# Antibody variants against a bacterial YopX domain protein

The starting design was an antibody Fv modelled across the strands and neighbouring loops of a bacterial YopX protein domain-containing protein. All structures and binding effects described here were predicted by computation, not measured.

Target sequence: MFSIWIEAEEWAEGEWDIYDDNTDVIVMFEDGSKWVASFYTYKNIQTLAEKNRQTGECLHGKYFWGSDMLLVDECSRIRIEEVIEHLIIQGDFELLFDKCDERNLDE

Starting design: VH: QVQLQESGPGLVKPSQTLSLTCSFSGFSLSSAGDRVGWIRQPSGKGLEWLAYIDLLGATRYNPSLKSRLTISKDTSKNQVSLKITSVTAADTAVYFCARFYTPQIEYWGQGTLVTVSS VL: DIQMTQSTSSLSASVGDRVTITCRASQRNDYSLAWYQQKPGKAVKLLIYYLDMLYSGVPSRFSGSGSGTDYTLTISSLQQEDFATYFCQQSYNGTYTFGQGTKLEIK

The two are predicted to dock like this:
Amino acid sequence: MFSIWIEAEEWAEGEWDIYDDNTDVIVMFEDGSKWVASFYTYKNIQTLAEKNRQTGECLHGKYFWGSDMLLVDECSRIRIEEVIEHLIIQGDFELLFDKCDERNLDE
Amino acid sequence: QVQLQESGPGLVKPSQTLSLTCSFSGFSLSSAGDRVGWIRQPSGKGLEWLAYIDLLGATRYNPSLKSRLTISKDTSKNQVSLKITSVTAADTAVYFCARFYTPQIEYWGQGTLVTVSS
Amino acid sequence: DIQMTQSTSSLSASVGDRVTITCRASQRNDYSLAWYQQKPGKAVKLLIYYLDMLYSGVPSRFSGSGSGTDYTLTISSLQQEDFATYFCQQSYNGTYTFGQGTKLEIK
Repeated sequence: MFSIWIEAEEWAEGEWDIYDDNTDVIVMFEDGSKWVASFYTYKNIQTLAEKNRQTGECLHGKYFWGSDMLLVDECSRIRIEEVIEHLIIQGDFELLFDKCDERNLDE
Repeated sequence: QVQLQESGPGLVKPSQTLSLTCSFSGFSLSSAGDRVGWIRQPSGKGLEWLAYIDLLGATRYNPSLKSRLTISKDTSKNQVSLKITSVTAADTAVYFCARFYTPQIEYWGQGTLVTVSS
Repeated sequence: DIQMTQSTSSLSASVGDRVTITCRASQRNDYSLAWYQQKPGKAVKLLIYYLDMLYSGVPSRFSGSGSGTDYTLTISSLQQEDFATYFCQQSYNGTYTFGQGTKLEIK
């Protein structure tokens, strides 16, 4: 059993296109653990590649990489929940989401 | 050790473009949710978020300022730059570079003062 | 202002006191609620994130809580090094929004 927070749902109307955008997602389980990943739509990767071609990031848009990112057809709440449920069932969730932790131990 | 260091012109004349650079060390942009961006604080006033950029080059801007802001990065130098066009006295502030890790701002630089004056 | 309000601009307290600092938000958003400490000439420090999670390396005398749209930072036993300005933050409506700050002065 989990709940999710989707960063982009907090944005103003018209600031978010679920078919061409990216968002962070936090998953919270009953044990209080919190896990984060970023969801990018397939279309958004193409949009970002074109922008980077012009501005120079990632070898002028020739590649992308990163941990804790997932590619989806849409960043709707329903689709994000479906993907998370599927990853949990497959046993892959913890490989793909970054667990929120405490850094810089007080020593 | 994570460090962020701002570099800016100190003084800019009205109507010119303000350019800021952040050099960071102790981390690289390598995971989703990891971003570098800018916050400013006018003297005696609150903090105002300006923009950030992630590892893929995805950007977000403060909507009230979006038309005047451009953020970019140079991953090979661990640098992020901000430009603000058509500055006025209202743009006088301390400018902070920061590492964002959703949903919080994890590390801040010490800030650099920029004054817009004739 | 419809975003984040810290109605108290300054507080005075003695070493050993319990101190509370309050922030009122225009919208409830516990997931993005954070608290920061700002000292003159020093980098701003994250204290509390995700409403009540203590950031790594932050002393356990700091804690966060919320009820509705009212959020509270508590210092259970004030130390000399805790004099600073404290501000709250949410990510809301496509932006990061901050309270005006509360200066804590030690008697």

Antibody residues carry the prefix H: (heavy) or L: (light), and target residues have none. Numbering is sequential along each chain.

CDR-H1 paired its backbone with S67, while H:L56 of CDR-H2 rested against Y40, F64 and M69. CDR-H3 and the light chain covered a second hydrophobic patch around W5, I26 and M28. Among the polar contacts, H:R35 formed salt bridges with E7 and D24, and CDR-L3 bonded to the backbone of E10.

## 1. H:L55->H

H:L55->H left the modelled interaction essentially unchanged and was not kept. The CDR-H2 leucine had only grazed Y40, C58, W65 and G66. Histidine hydrogen-bonded to the W65 backbone, while H:A32 shifted from M69 to A37. The new bond may only have repaid the cost of drawing a polar group out of water.

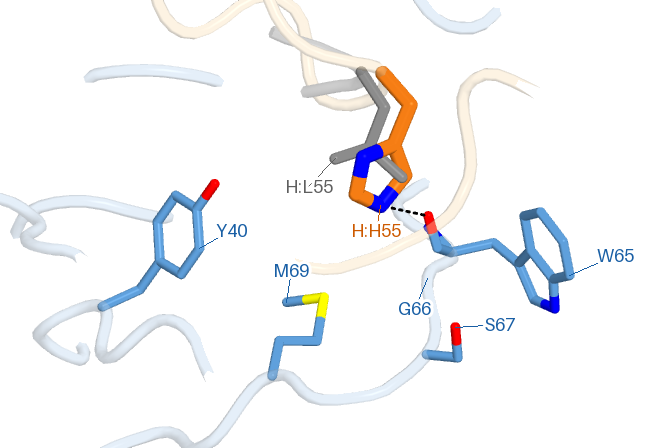
H:L55->H beside W65 and G66, with the old side chain gray, the new one orange and target residues blue. Dashes in these pictures mark polar contacts in a single prediction; the discussion ignores those that don't recur across predictions.

## 2. H:G57->D/L:Y55->Q

The mutant H:G57->D/L:Y55->Q was expected to reduce affinity and was dropped. The glycine backbone had bonded to K51, and the tyrosine had brushed R103 and N104. The mutant could not be placed reliably, so its contacts were unknown. Aspartate may have strained a CDR-H2 turn suited to glycine, but neither mutation was tested alone.

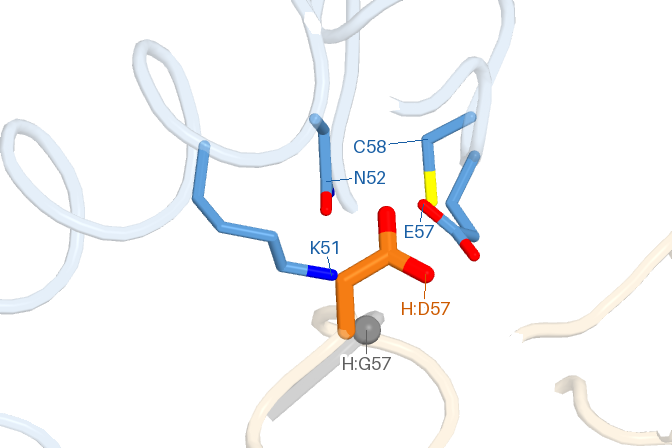
H:G57->D near K51, N52 and E57, with the mutant laid onto the earlier design's pose.

## 3. H:A32->N

With H:A32->N, the modelled interaction got weaker, and the starting sequence remained the working design. This CDR-H1 alanine had touched M69 and shared a backbone hydrogen bond with S67. No dependable pose emerged for the mutant, so crowding by the larger, polar asparagine was only a possible explanation.

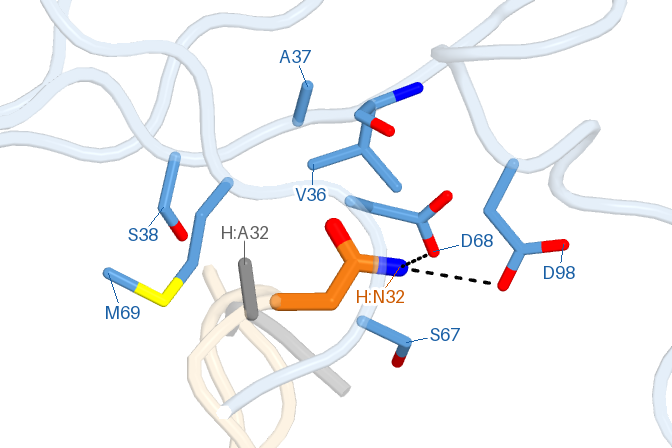
H:A32->N among S38, S67, D68 and M69.

## 4. H:R35->K

H:R35->K was expected to enhance affinity greatly, and the mutant became the working design. Arginine had reached from CDR-H1 to both E7 and D24, whereas lysine paired with D24 alone. Elsewhere, framework residue H:K73 exchanged its backbone bond and packing with E57 for a salt bridge. H:T75 also bonded to E57, although acidic H:D74 drew close to it. The compact charge of lysine may have suited D24 and let the heavy chain settle differently.

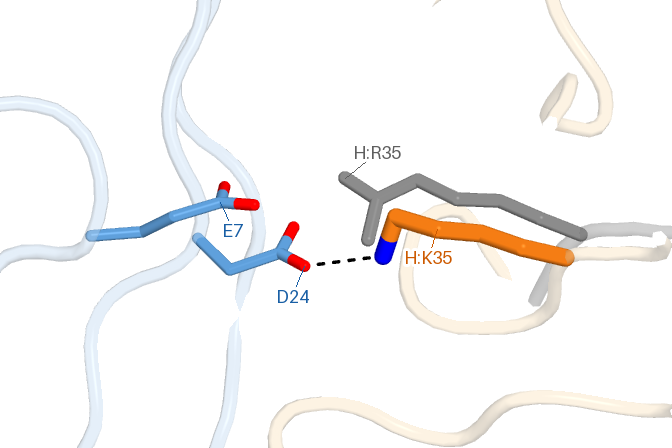
H:R35->K with E7 and D24.

## 5. H:S30->E/H:K35->H/H:R99->M

The modelled interaction weakened with H:S30->E/H:K35->H/H:R99->M, which was set aside. Glutamate preserved the serine's contacts with W65 and S67, and methionine in CDR-H3 replaced a like-charge approach to R103 with packing against L105. Histidine, however, offered D24 a hydrogen bond in place of a salt bridge. Since histidine is mostly neutral, lost charge pairing was a plausible cause, though not an isolated one.

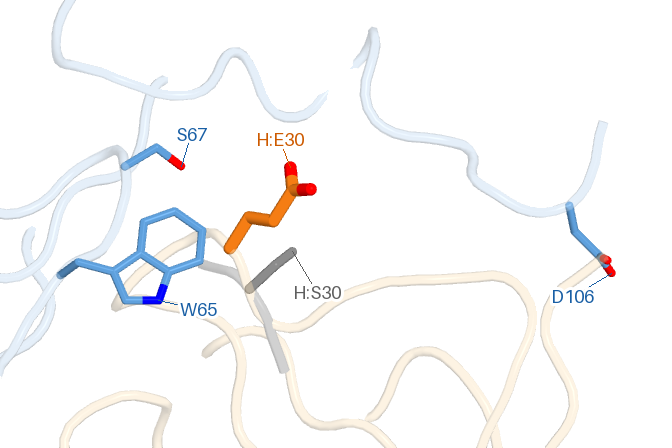
H:S30->E with W65, S67 and D106.

## 6. H:R60->W

H:R60->W was expected to reduce affinity, so arginine stayed. In CDR-H2 it had lain against W11, whereas tryptophan merely skimmed N22. The salt bridges from H:D34 to R103 and from H:K73 to E57 also disappeared. The rigid ring apparently could not follow the flexible arginine's path to W11.

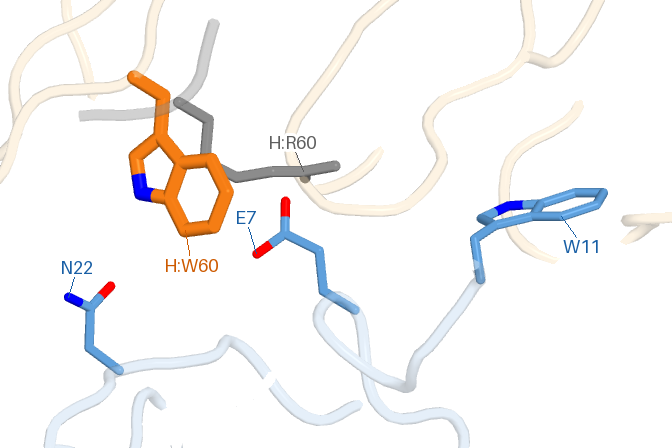
H:R60->W near E7, W11 and N22.

## 7. L:G94->H

Predicted affinity held steady with L:G94->H, which was not adopted. Glycine in CDR-L3 had bonded backbone to backbone with E10. Histidine instead lay against E7 and hydrogen-bonded to it and to the N22 backbone, while L:S32 reached W5. These gains seemed to be offset, as L:N93 lost its backbone bond to E10 and H:R60 left W11.

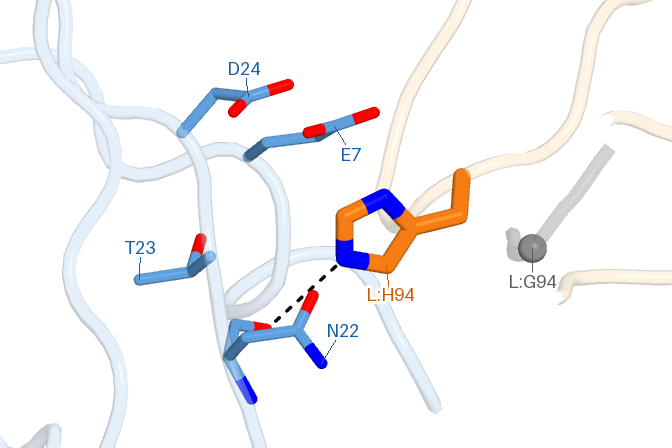
L:G94->H near E7 and N22, with the old binder laid onto the new pose.

## 8. H:K35->G/L:Y55->F/L:Y92->L

H:K35->G/L:Y55->F/L:Y92->L made the modelled interaction much weaker and was discarded. Previously, H:K35 had paired with D24, L:Y92 had leaned on E10, and L:Y55 had scarcely reached L105. The mutant's placement was too uncertain to read contacts from. Glycine could not have kept the salt bridge, a likely cost, but the light-chain mutations may also have contributed.

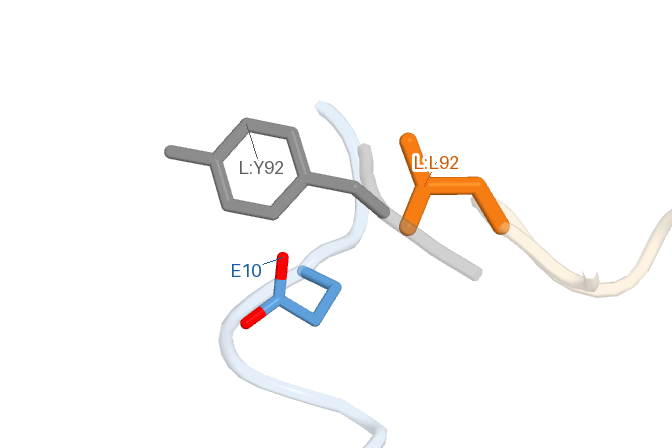
L:Y92->L beside E10.

## 9. H:D34->I/H:L55->V

No appreciable change in affinity was predicted for H:D34->I/H:L55->V, and the working design stood. Isoleucine gave up the aspartate's salt bridge to R103, while valine settled against G66, which leucine had only brushed. New packing elsewhere, including H:Y101 on C100 and L:N93 on A12, may have compensated for the lost charge pair.

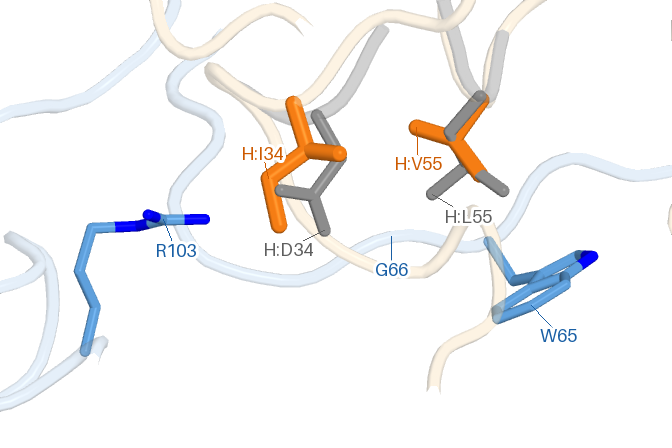
H:D34->I/H:L55->V with W65, G66 and R103.

## 10. H:P103->V/L:Y55->H/L:Y92->G

The modelled interaction got much stronger with H:P103->V/L:Y55->H/L:Y92->G, and all three mutations entered the working design. Proline in CDR-H3 had touched I26; valine lay against W5, and L:Y31 took up contact with I26. Neighbouring H:T102 moved from W5 to V36 and lost its hydrogen bond to D24, while the H:A32 backbone bonded to Y40.

L:H55 made no lasting contact, and L:G92 retained little of the tyrosine's packing on E10. A better fit over the hydrophobic strands was a reasonable inference, but it could have arisen from the valine, the removal of bulky tyrosines, or both.

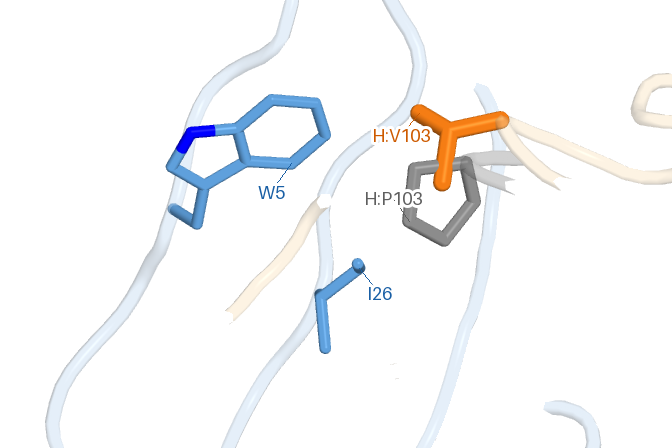
H:P103->V with W5 and I26.

## 11. H:S30->W/L:L54->N/L:S91->H

H:S30->W/L:L54->N/L:S91->H was expected to reduce affinity and went no further. Tryptophan kept the serine's contacts and added E107. L:H91 met E7, where serine had only grazed E10, and neither L:L54 nor its replacement engaged the target steadily. The loss of the H:A32 bond to Y40 and the H:K73 salt bridge may have outweighed the added packing, though no single mutation could be blamed.

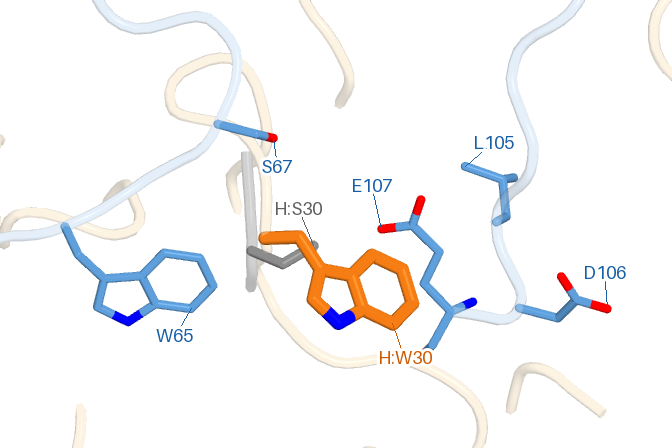
H:S30->W near W65, S67 and E107.

## 12. H:L56->I

With H:L56->I, the modelled interaction became much weaker, and leucine was retained. Isoleucine still met Y40 and F64 but traded M69 for L48 and gained a backbone bond to N52. H:A32 lost its hold on Y40, and H:K73 its salt bridge. Branching next to the backbone probably fitted this hydrophobic site poorly, even though the side chain was the same size.

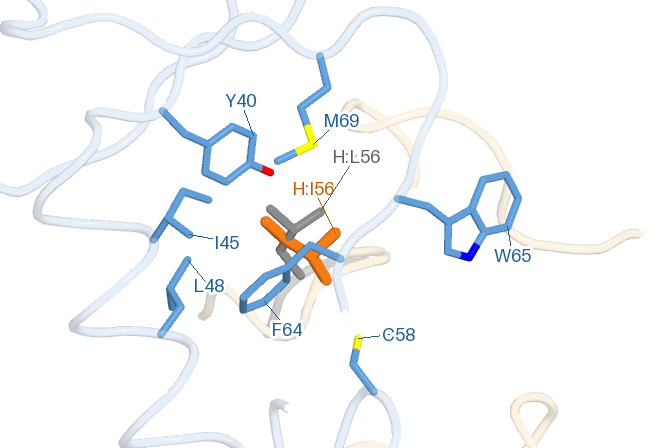
H:L56->I among Y40, L48, F64 and M69.

## 13. H:L56->V/L:H55->Q

Reduced affinity was predicted for H:L56->V/L:H55->Q, leaving the working design as it was. Valine kept the leucine's partners Y40, F64 and M69, and glutamine, like histidine, had no stable contact. Again H:A32 left Y40 and the H:K73 salt bridge broke. Valine branches as isoleucine does, which suggested a problem of shape beyond contact with M69, although a light-chain effect could not be excluded.

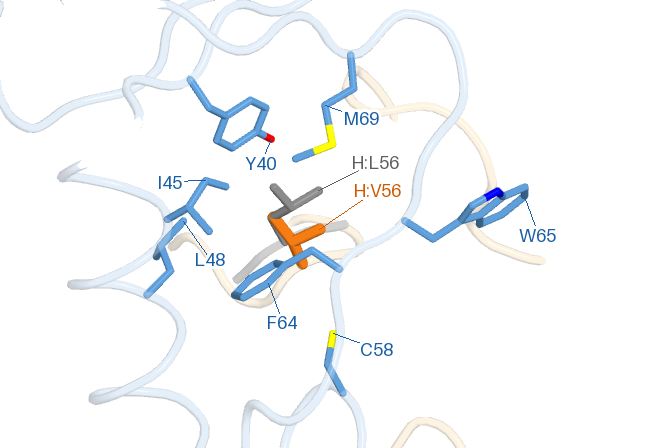
H:L56->V among Y40, F64 and M69.

## 14. H:A32->S/H:D54->E/L:N29->K

H:A32->S/H:D54->E/L:N29->K was expected to reduce affinity sharply and was rejected. Serine left Y40 and M69 for S38 and D68, adding bonds to the backbone of S67 and D68. Glutamate preserved the aspartate's bond to Y40, but its longer side chain brought negative charge near E7. That repulsion and the lost hydrophobic packing plausibly outweighed a new salt bridge between L:K29 and E10.

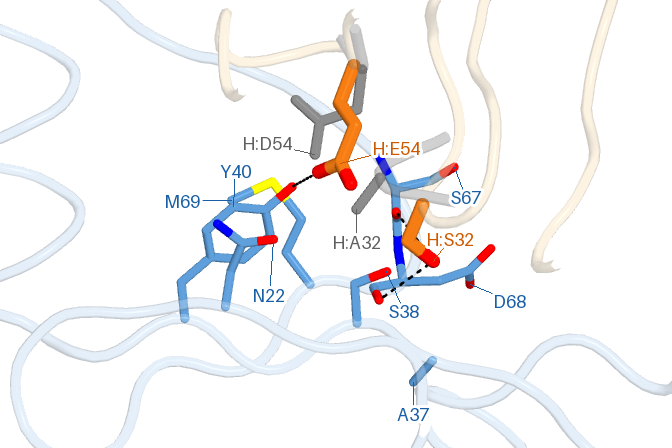
H:A32->S/H:D54->E with S38, Y40, S67, D68 and M69.

## 15. H:G33->L/L:S91->L

H:G33->L/L:S91->L strengthened the modelled interaction, and both mutations joined the working design. Glycine in CDR-H1 had offered only a backbone bond to S38, whereas leucine spread across D24, V36, A37, S38 and D68. In CDR-L3, a serine that hardly reached E10 gave way to a leucine touching W5, E10 and W11. H:W49 and L:Y96 also closed onto W11, although H:A32 lost its bond to Y40. Both leucines appeared to fill unused space, but their separate contributions were unknown.

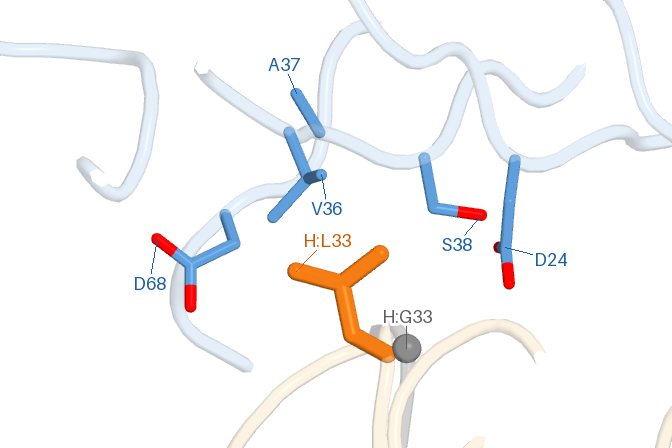
H:G33->L with D24, V36, A37, S38 and D68.

## 16. L:N93->Y

L:N93->Y made little difference to predicted affinity and was not carried forward. Both residues formed the same backbone hydrogen bond from CDR-L3 to E10, and the only loss was the contact of L:N29 with W5. Recognition through the main chain probably explained the tolerance.

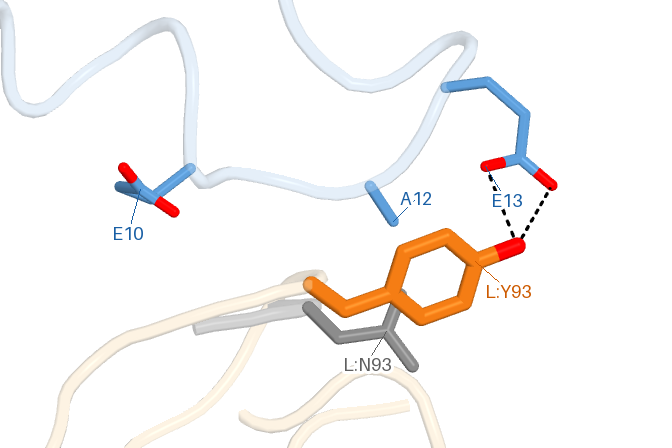
L:N93->Y near E10, A12 and E13.

## The final design and what the target favored

The best design of the series was mutant 15, which carried H:G33->L/H:R35->K/H:P103->V/L:Y55->H/L:S91->L/L:Y92->G. Its modelled interaction was much stronger than that of the start, and its interface was predicted with confidence.

Final sequence: VH: QVQLQESGPGLVKPSQTLSLTCSFSGFSLSSALDKVGWIRQPSGKGLEWLAYIDLLGATRYNPSLKSRLTISKDTSKNQVSLKITSVTAADTAVYFCARFYTVQIEYWGQGTLVTVSS VL: DIQMTQSTSSLSASVGDRVTITCRASQRNDYSLAWYQQKPGKAVKLLIYYLDMLHSGVPSRFSGSGSGTDYTLTISSLQQEDFATYFCQQLGNGTYTFGQGTKLEIK

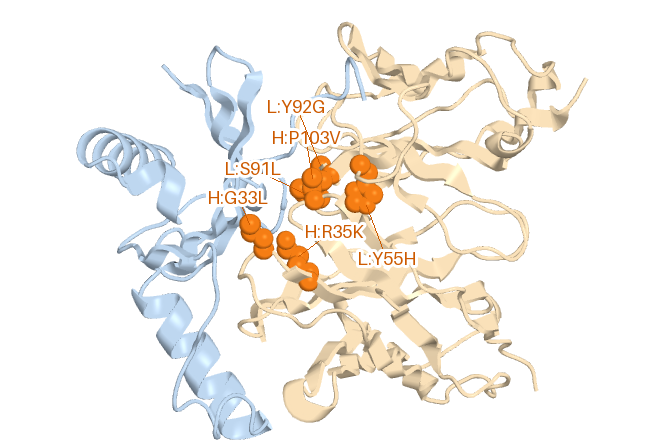
The final complex, with the target pale blue, the binder pale orange and side chains that differ from the start as orange spheres.

The predictions favored lysine at H:35, facing D24, and leucine at H:56, against Y40, F64 and M69. Single mutations supported both, along with alanine over asparagine at H:32 and arginine over tryptophan at H:60. Aliphatic side chains were favored at H:33 over V36 to S38, at H:103 on W5, and at L:91 against W5 and W11, although that evidence came from combined mutations. Around them, L:Y31 and L:Y50 covered I26, and backbone bonds held S67 and E10.

The predictions disfavored branching next to the backbone at H:56 and polar replacements at H:32. Combinations that removed the positive charge at H:35, lengthened the acid at H:54 or put aspartate at H:57 also fared poorly. H:34, H:55, L:93 and L:94 tolerated the replacements tried. Overall, the models favored a well-placed charge and closely fitting hydrophobic side chains, while an extra hydrogen bond or salt bridge did not by itself ensure a gain.